Engineer: The target is teichuronic acid biosynthesis glycosyltransferase TuaG from Chitinophagaceae: MIQPLISIITPAYNVEKYIGKTIESVLNQSYVNWEMIIIDDHSKDGTWKIASEYASNDERIKVIRTVENGGAGVARNTGIKQASGDYIAFLDSDDLWAPTKLEVQITRMLAIGALFSFTAYHVITADDKHVKTIHVPSKVSYTDLLSGCDVGCLTAVYNAKELGKLFFLDHLRNPDSTVPPEILRKWGKEDYVLWLQIAKKNNNTDLFIGIDEPLAYYRKHGGGISSNKTKAAKYQWMVYRNVERLNLLKSSIYFINYTINGLVKHYWH

The starting nanobody, numbered sequentially, is: QLQLVESGGGLVQAGGSMRLSCAASRNIILYLMGWHRQAPGKQRELVAKIGRTITDYADSVKGRFTISRDNTKNTVYLQMNSLKVEDTAVYYCAAKHAVFFGTYWGQGTQVTVSS

Predicted starting complex, target first:
């Protein structure tokens, strides 16, 4: 049975506490035909040493060190450039995968020719305690994404053989956007923008699938609530207006839908 | 909190067959399931493991043992054929979820293969 190569893109910055467990969650995968590309984004702690030790013991693990701290988007793009896989997956260096995640996603994607898949996931604390489970629909369209359907980056896999290598919008690479570079570095919308790009390239939503099985663990580190919501709303509007270049009417409709869907998720969960 | 209970062990003649079962106390669909064994005076060793459908076997049992799972019954099986005396051991069911939870183990079931 042919098992396509999966490239796992893992940006890392000052994660010596977590990166060992993250790497172990990949080593424990039932699906074995992967490469893990760890991009050490100029860490100042033991992150580089830990990742290099794992790489010395397993040829599927590769570590790249950047010359300066460029942020998660730039680090991920560095990893994508080095990727050899037919499929590209994303795993942040403080998150975890369930042991069957890659097997489940690849089997389903091959069975129907899917171009993109994502899964449900658990949210855990910094000390590994369960907080909640994020559920997902069975498919998602471009308009669903605009209206606030979430795709967890740690769960996403896309078929790079069919789609080609696709890169995150970052402060160093901004060819079609009017978003200021200083916002691109910090806004946290780079993955969402990539999902929108993939959805636009694929008119058949049956090939952009969600799997409602919690196959990953997102580690939450805290943060402000009210100021983050205000910034999140501003950044969402910039995605509509500056990146997707939607007119004012469409932007307003999608923003209202985004807000309503956020409230519905809050009340129902 | 996942509990695993093995059954189906016992005495069998060399060349014979035996099927072990492992019943789980909750849904196991997200788990990497496996069988390990420990002969007297030896370290516990992996025998077989199964993800959703992908299997892997120790070289010493390839072609003779088959691991399978029935997620609707929360049960994992080990079909052991062409048994040898050296297969004599306590067989343990194992389950992995996430690295930070470690491995869940059953209490074990004795398999004794007589010549």
């Amino acid at each position: 049975m042919i098992q396509p190569l999966i490239s796992i893109i893992t940006p890392a910055y000052n994660v010596e506490k977590y990166i060992g467990k993250t790497i172990e969650s990949v080593l424990n995968q039932s699906y074995v035909n992967w490469e893990m590309i760890i991009i050490d984004d100029h860490s100042k702690d033991g992150t580089w040493k830990i990742a290099s030790e794992y790489a010395s013991n397993d040829e599927r693990i590769k570590v790249i060190r950047t010359v300066e701290n460029g942020g998660a988007g730039v680090a991920r793009n560095t990893g994508i450039k080095q990727a050899s896989g037919d499929y590209i997956a994303f795993l942040d260096s403080d998150d975890l995968w369930a042991p069957t995640k890659l097997e489940v996603q690849i089997t389903r994607m091959l069975a129907i020719g899917a171009l993109f898949s994502f899964t449900a996931y658990h949210v855990i604390t910094a000390d590994d305690k369960h907080v909640k489970t994020i559920h997902v629909p069975s498919k998602v369209s471009y308009t669903d994404l605009l209206s606030g359907c979430d795709v967890g980056c740690l769960t996403a896999v896309y078929n790079a053989k069919e789609l080609g290598k696709l890169f995150f919008l970052d402060h160093l690479r901004n060819p079609d956007s009017t978003v200021p570079p200083e916002i691109l570095r910090k806004w946290g919308k780079e993955d969402y923008v990539l999902w929108l790009q993939i959805a636009k390239k694929n008119n058949n939503t049956d090939l952009f699938i969600g799997i409602d099985e919690p196959l990953a663990y997102y580690r939450k580190h805290g943060g402000g609530i009210s100021s983050n919501k205000t910034k999140a709303a501003k950044y969402q509007w910039m995605v509509y207006r500056n990146v997707e270049r939607l007119n004012l009417l469409k932007s307003s409709i999608y923003f209202i839908n985004y807000t309503i869907n956020g409230l519905v998720k809050h009340y129902w969960h | 909190q996942l509990q695993l209970v093995e059954s189906g062990g016992g005495l069998v003649q060399a060349g014979g067959s035996m099927r072990l079962s492992c019943a789980a106390s909750r849904n196991i669909i997200l788990y990497l399931m496996g069988w390990h064994r420990q002969a007297p005076g030896k370290q516990r060793e992996l025998v077989a493991k199964i993800g959703r459908t992908i299997t892997d076997y120790a070289d010493s049992v390839k072609g003779r043992f088959t691991i399978s799972r029935d997620n609707t019954k929360n049960t994992v099986y080990l079909q052991m054929n062409s048994l040898k005396v050296e297969d004599t051991a306590v067989y343990y069911c194992a389950a992995k979820h996430a690295v930070f939870f470690g491995t869940y183990w059953g209490q074990g079931t004795q398999v004794t293969v007589s010549s």

Analyst: All structures and binding outcomes here are computed predictions, not measurements.

Engineer: What does R52N+I54Y do in the binder's CDR2?

Analyst: It underperforms the start in silico. R52 originally forms a salt bridge with target E213, and I54 rests against target Y31 and E103. N52 gives up that charge, but the variant has no reliable pose, so its contacts are unknown.

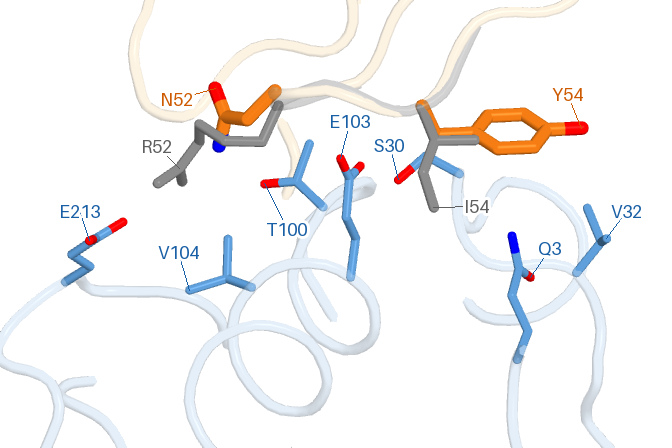
R52N+I54Y is overlaid on the earlier pose, with old side chains gray, new ones orange and target residues, including E103 and E213, blue. In every panel, a dashed line is a polar contact in that particular model; the text counts only contacts that most of the models share.

Engineer: And I54L+K96V, which also reaches into CDR3?

Analyst: Predicted binding is about level, so the start stays. The nanobody sits differently: position 54 trades target Y31 and E103 for N261, V264 and K265, while position 96 swaps a hydrogen bond to target N28 for packing against Y267 and W268.

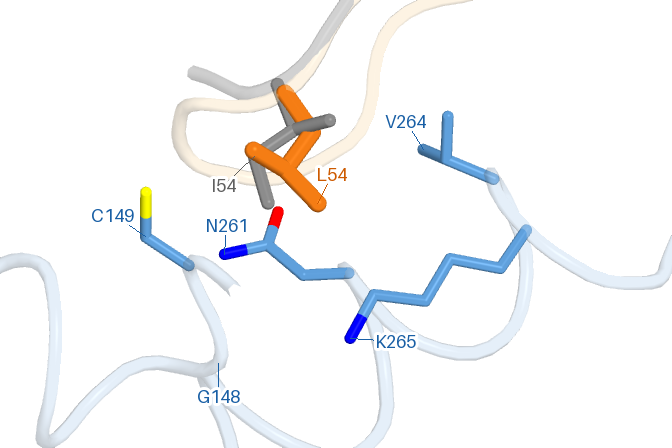
I54L appears near target N261, V264 and K265, with the old binder overlaid on the new pose.

Engineer: How about G51L+I54N in CDR2?

Analyst: It is a poorer predicted binder than the start. G51 lies close to target S30, T100 and E103, where leucine may not fit, and asparagine may weaken the packing at 54. Without a dependable pose, both ideas are tentative.

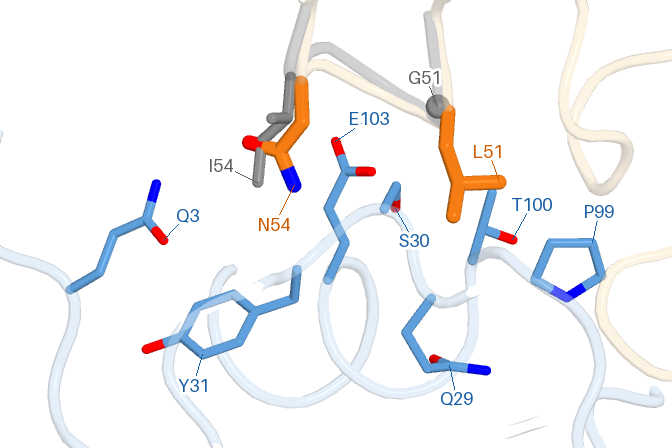
G51L+I54N is overlaid on the earlier pose near target S30, Y31 and E103.

Engineer: What about L30S+R52Y, spanning CDR1 and CDR2?

Analyst: It comes out far ahead in the prediction and becomes the running best. Position 52 loses its salt bridge but still holds target E103, and the tyrosine lies against helical V104 and T107 and hydrogen-bonds to R108. A ring with a polar tip plausibly suits this partly nonpolar surface. Binder S30, like the leucine, makes only glancing contact, but nearby N27 and I29 gain hydrogen bonds to target E213 and T100, respectively. Binder K96 releases target N28. Either change could drive the gain.

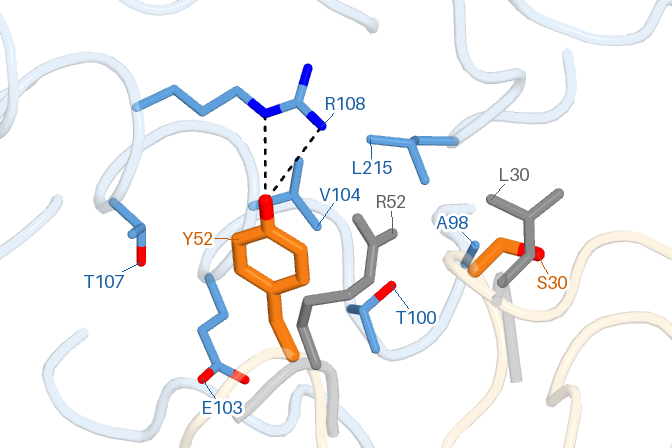
L30S+R52Y is shown with target T100, E103, V104, T107 and R108.

Engineer: Suppose both become asparagine, S30N+Y52N?

Analyst: That falls far behind the running best in the prediction. No trustworthy pose emerges, though asparagine is probably too short to cover the target helix as Y52 does.

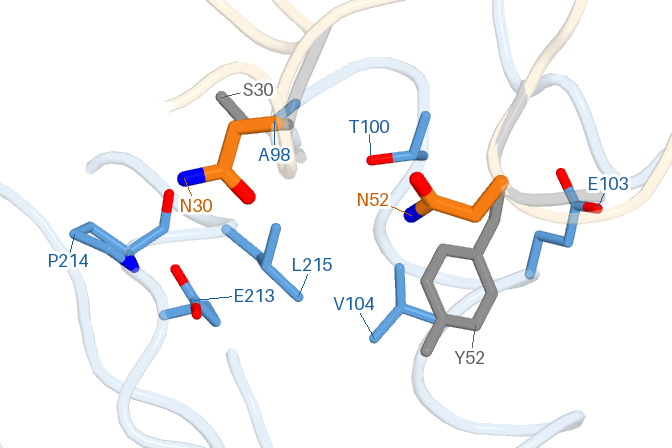
S30N+Y52N is overlaid on the earlier pose near target T100, E103 and V104.

Engineer: How does H97G+F101L fare in CDR3?

Analyst: It outperforms the running best in silico and is carried forward. G97 gives up histidine's hydrogen bond and packing with target Y217. However, L101 reaches target K21, whereas F101 had no stable partner, and binder V99 gains a backbone hydrogen bond to K21 and packing against target D128. Glycine may let the loop resettle.

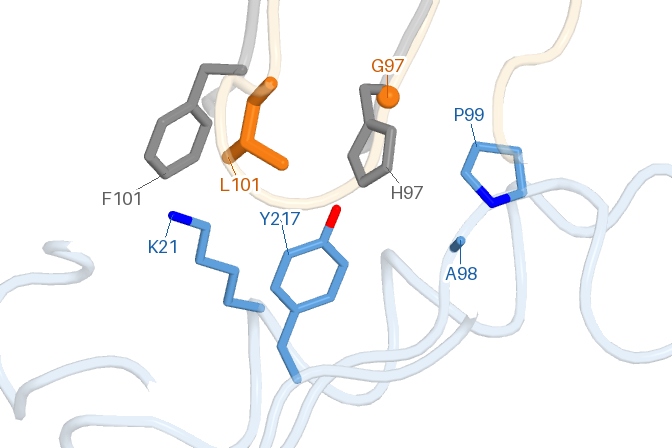
H97G+F101L is shown with target K21, P99 and Y217.

Engineer: And L32I+T53I+F100P+L101F, across all three loops?

Analyst: This is a better predicted binder, and the new running best. I32 nestles against target S30 and P99, which leucine only grazed. I53 keeps the backbone hydrogen bond to target E103 and adds nonpolar contact with M1. Position 100 has no lasting partner before or after. F101 shifts to target N28, which binder K96 also regains, while some contacts with target K21, Y31 and Y217 disappear. Closer packing may help, but no single change can be credited.

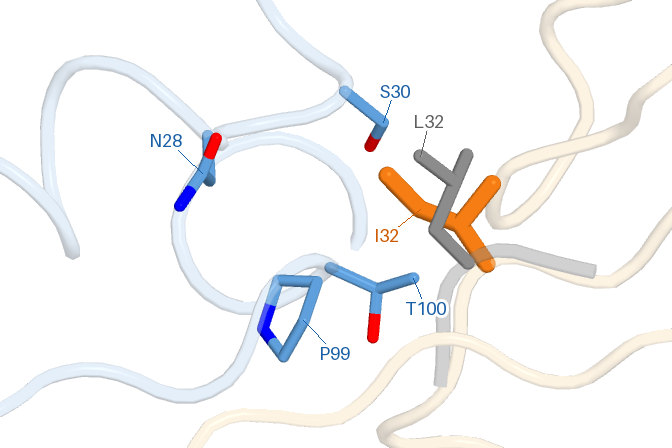
L32I is shown with target N28, S30, P99 and T100.

Engineer: What happens with Y52R+G97V?

Analyst: It underperforms the running best in silico. Arginine recovers the salt bridge to target E213 but loses T107 and R108, and binder N27 and I29 let go of E213. Arginine may be competing with CDR1 for that glutamate. V97 finds no consistent partner.

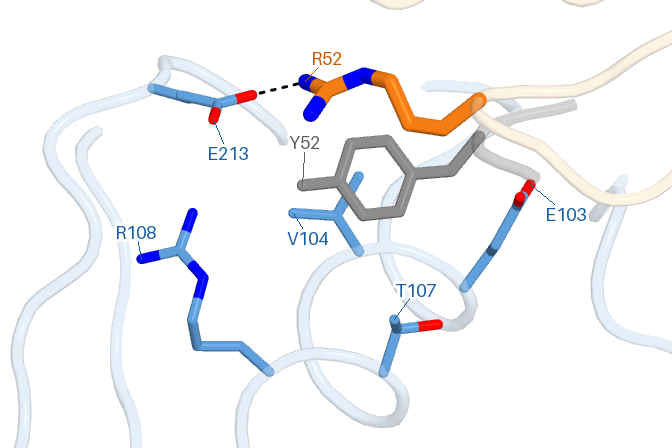
Y52R is shown with target E103, T107, R108 and E213.

Engineer: What of G51L+Y52F+I54L+F101N?

Analyst: It is a much poorer predicted binder. F52 lacks the hydroxyl that could bond to target R108, N101 removes the ring against target N28, and L51 may crowd the interface. The pose is too uncertain to separate these possibilities.

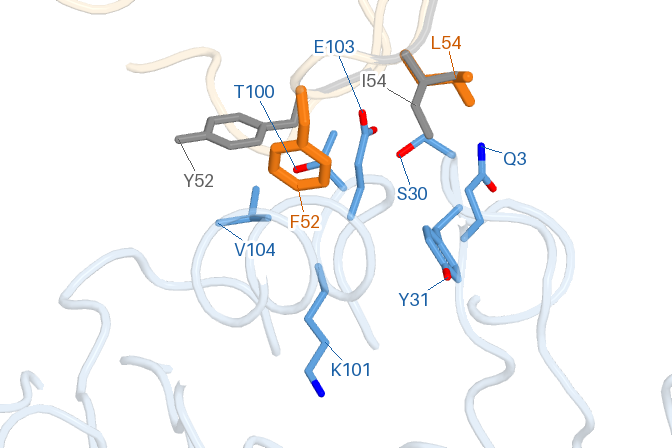
Y52F+I54L is overlaid on the earlier pose near target Y31, E103 and V104.

Engineer: And N27H+Y52M+I54Q+G97Y?

Analyst: In the prediction, it comes out far behind. Yet H27 still bonds to target E213, Q54 still holds E103, and Y97 skims P99 as glycine did. M52 keeps the helix packing but loses the hydrogen bond to target R108. That may matter, but new contacts also form elsewhere, so the size of the drop is unexplained.

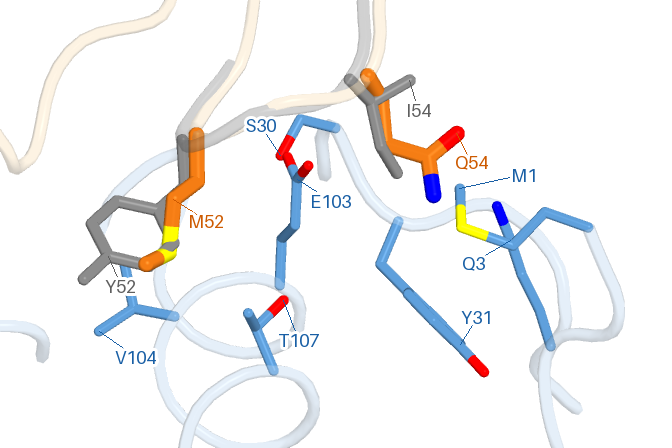
Y52M+I54Q is shown with target E103, V104 and T107.

Engineer: How does S30A+I53V compare?

Analyst: It roughly ties in silico, leaving the running best in place. Position 30 loses a backbone hydrogen bond to target T100, V53 loses target M1 while keeping E103, and binder K96 releases target N28. Those lost contacts appear dispensable here.

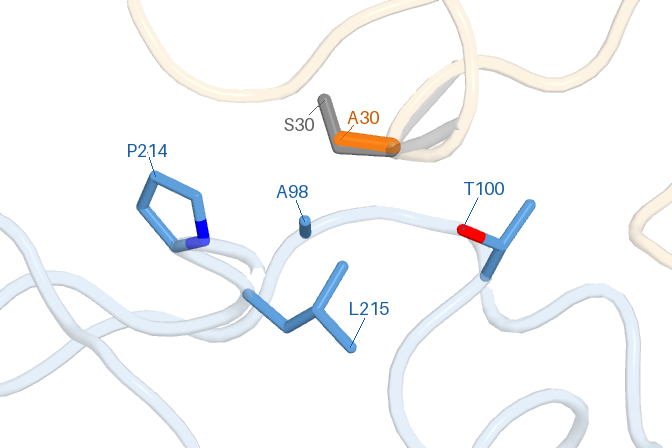
Binder S30A is shown with target A98, T100, P214 and L215.

Engineer: And I32L+K96N?

Analyst: Predicted binding is essentially unchanged, and neither change is kept. L32 only brushes target S30 and P99, and N96 loses the bond to target N28. Binder A98 gains packing against target Y217, which may compensate.

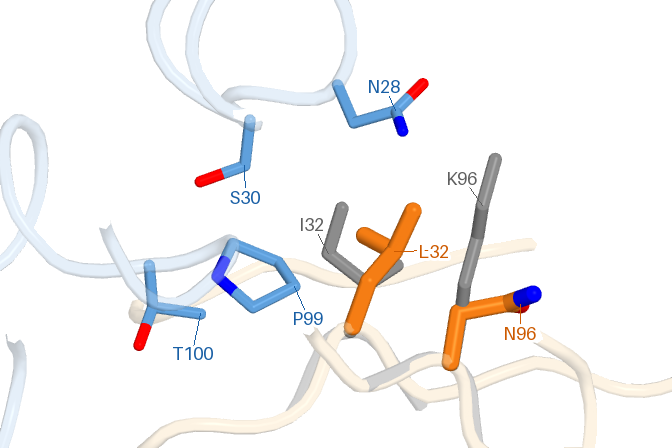
I32L+K96N is shown with target N28, S30 and P99.

Engineer: What does Y31L+Y52I+V99T+F101G do?

Analyst: It comes out behind the running best in the prediction. I52 touches target T100, E103 and V104 but misses T107 and R108. T99 loses target D128 and Y217, and G101 loses N28, while binder position 31 stays peripheral. Reduced packing in either CDR2 or CDR3 could be responsible.

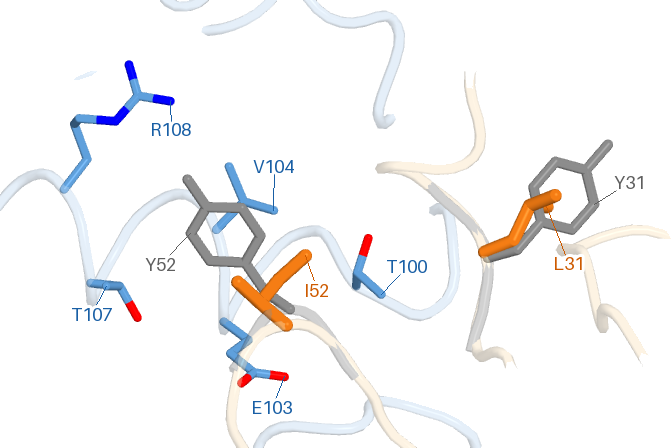
Binder Y31L+Y52I is shown with target T100, E103, V104, T107 and R108.

Engineer: What if two glycines grow, with G51R+G97I?

Analyst: The variant underperforms by a wide margin in silico. R51 presses against target S30, which binder I32 loses, while I97 only grazes target P99 and Y217. The larger side chains may disturb loop shapes that glycine permits.

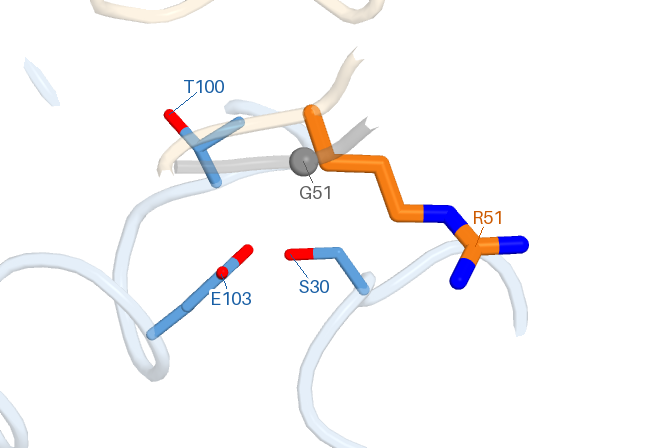
G51R is shown with target S30, T100 and E103.

Engineer: Which design is best overall?

Analyst: The one carrying L30S+L32I+R52Y+T53I+H97G+F100P, a far better predicted binder than the start, with a confidently modelled interface: QLQLVESGGGLVQAGGSMRLSCAASRNIISYIMGWHRQAPGKQRELVAKIGYIITDYADSVKGRFTISRDNTKNTVYLQMNSLKVEDTAVYYCAAKGAVPFGTYWGQGTQVTVSS

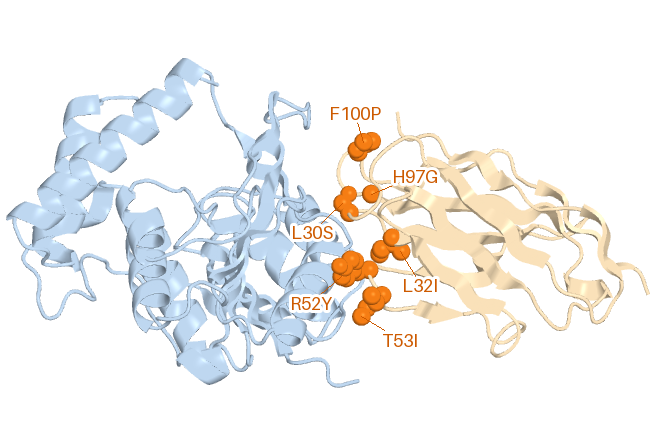
The final complex shows the target in pale blue and the binder in pale orange, with side chains that differ from the start as orange spheres.

Engineer: What does this target want from a binder?

Analyst: The predictions favor a CDR2 whose backbone at 52 to 54 hydrogen-bonds to target E103, with tyrosine at 52 covering V104 and T107 and reaching R108, and isoleucine at 54. Around that core, they favor polar N27 and nonpolar I29 beside target E213, and hydrophobic V99 and F101 against target D128, Y217 and N28. Binder positions 30, 32, 53 and 96 tolerate the modest alternatives alanine, leucine, valine and asparagine, respectively. The predictions argue against replacing Y52 or enlarging G51 or G97: every such variant falls behind, although each also carries other changes.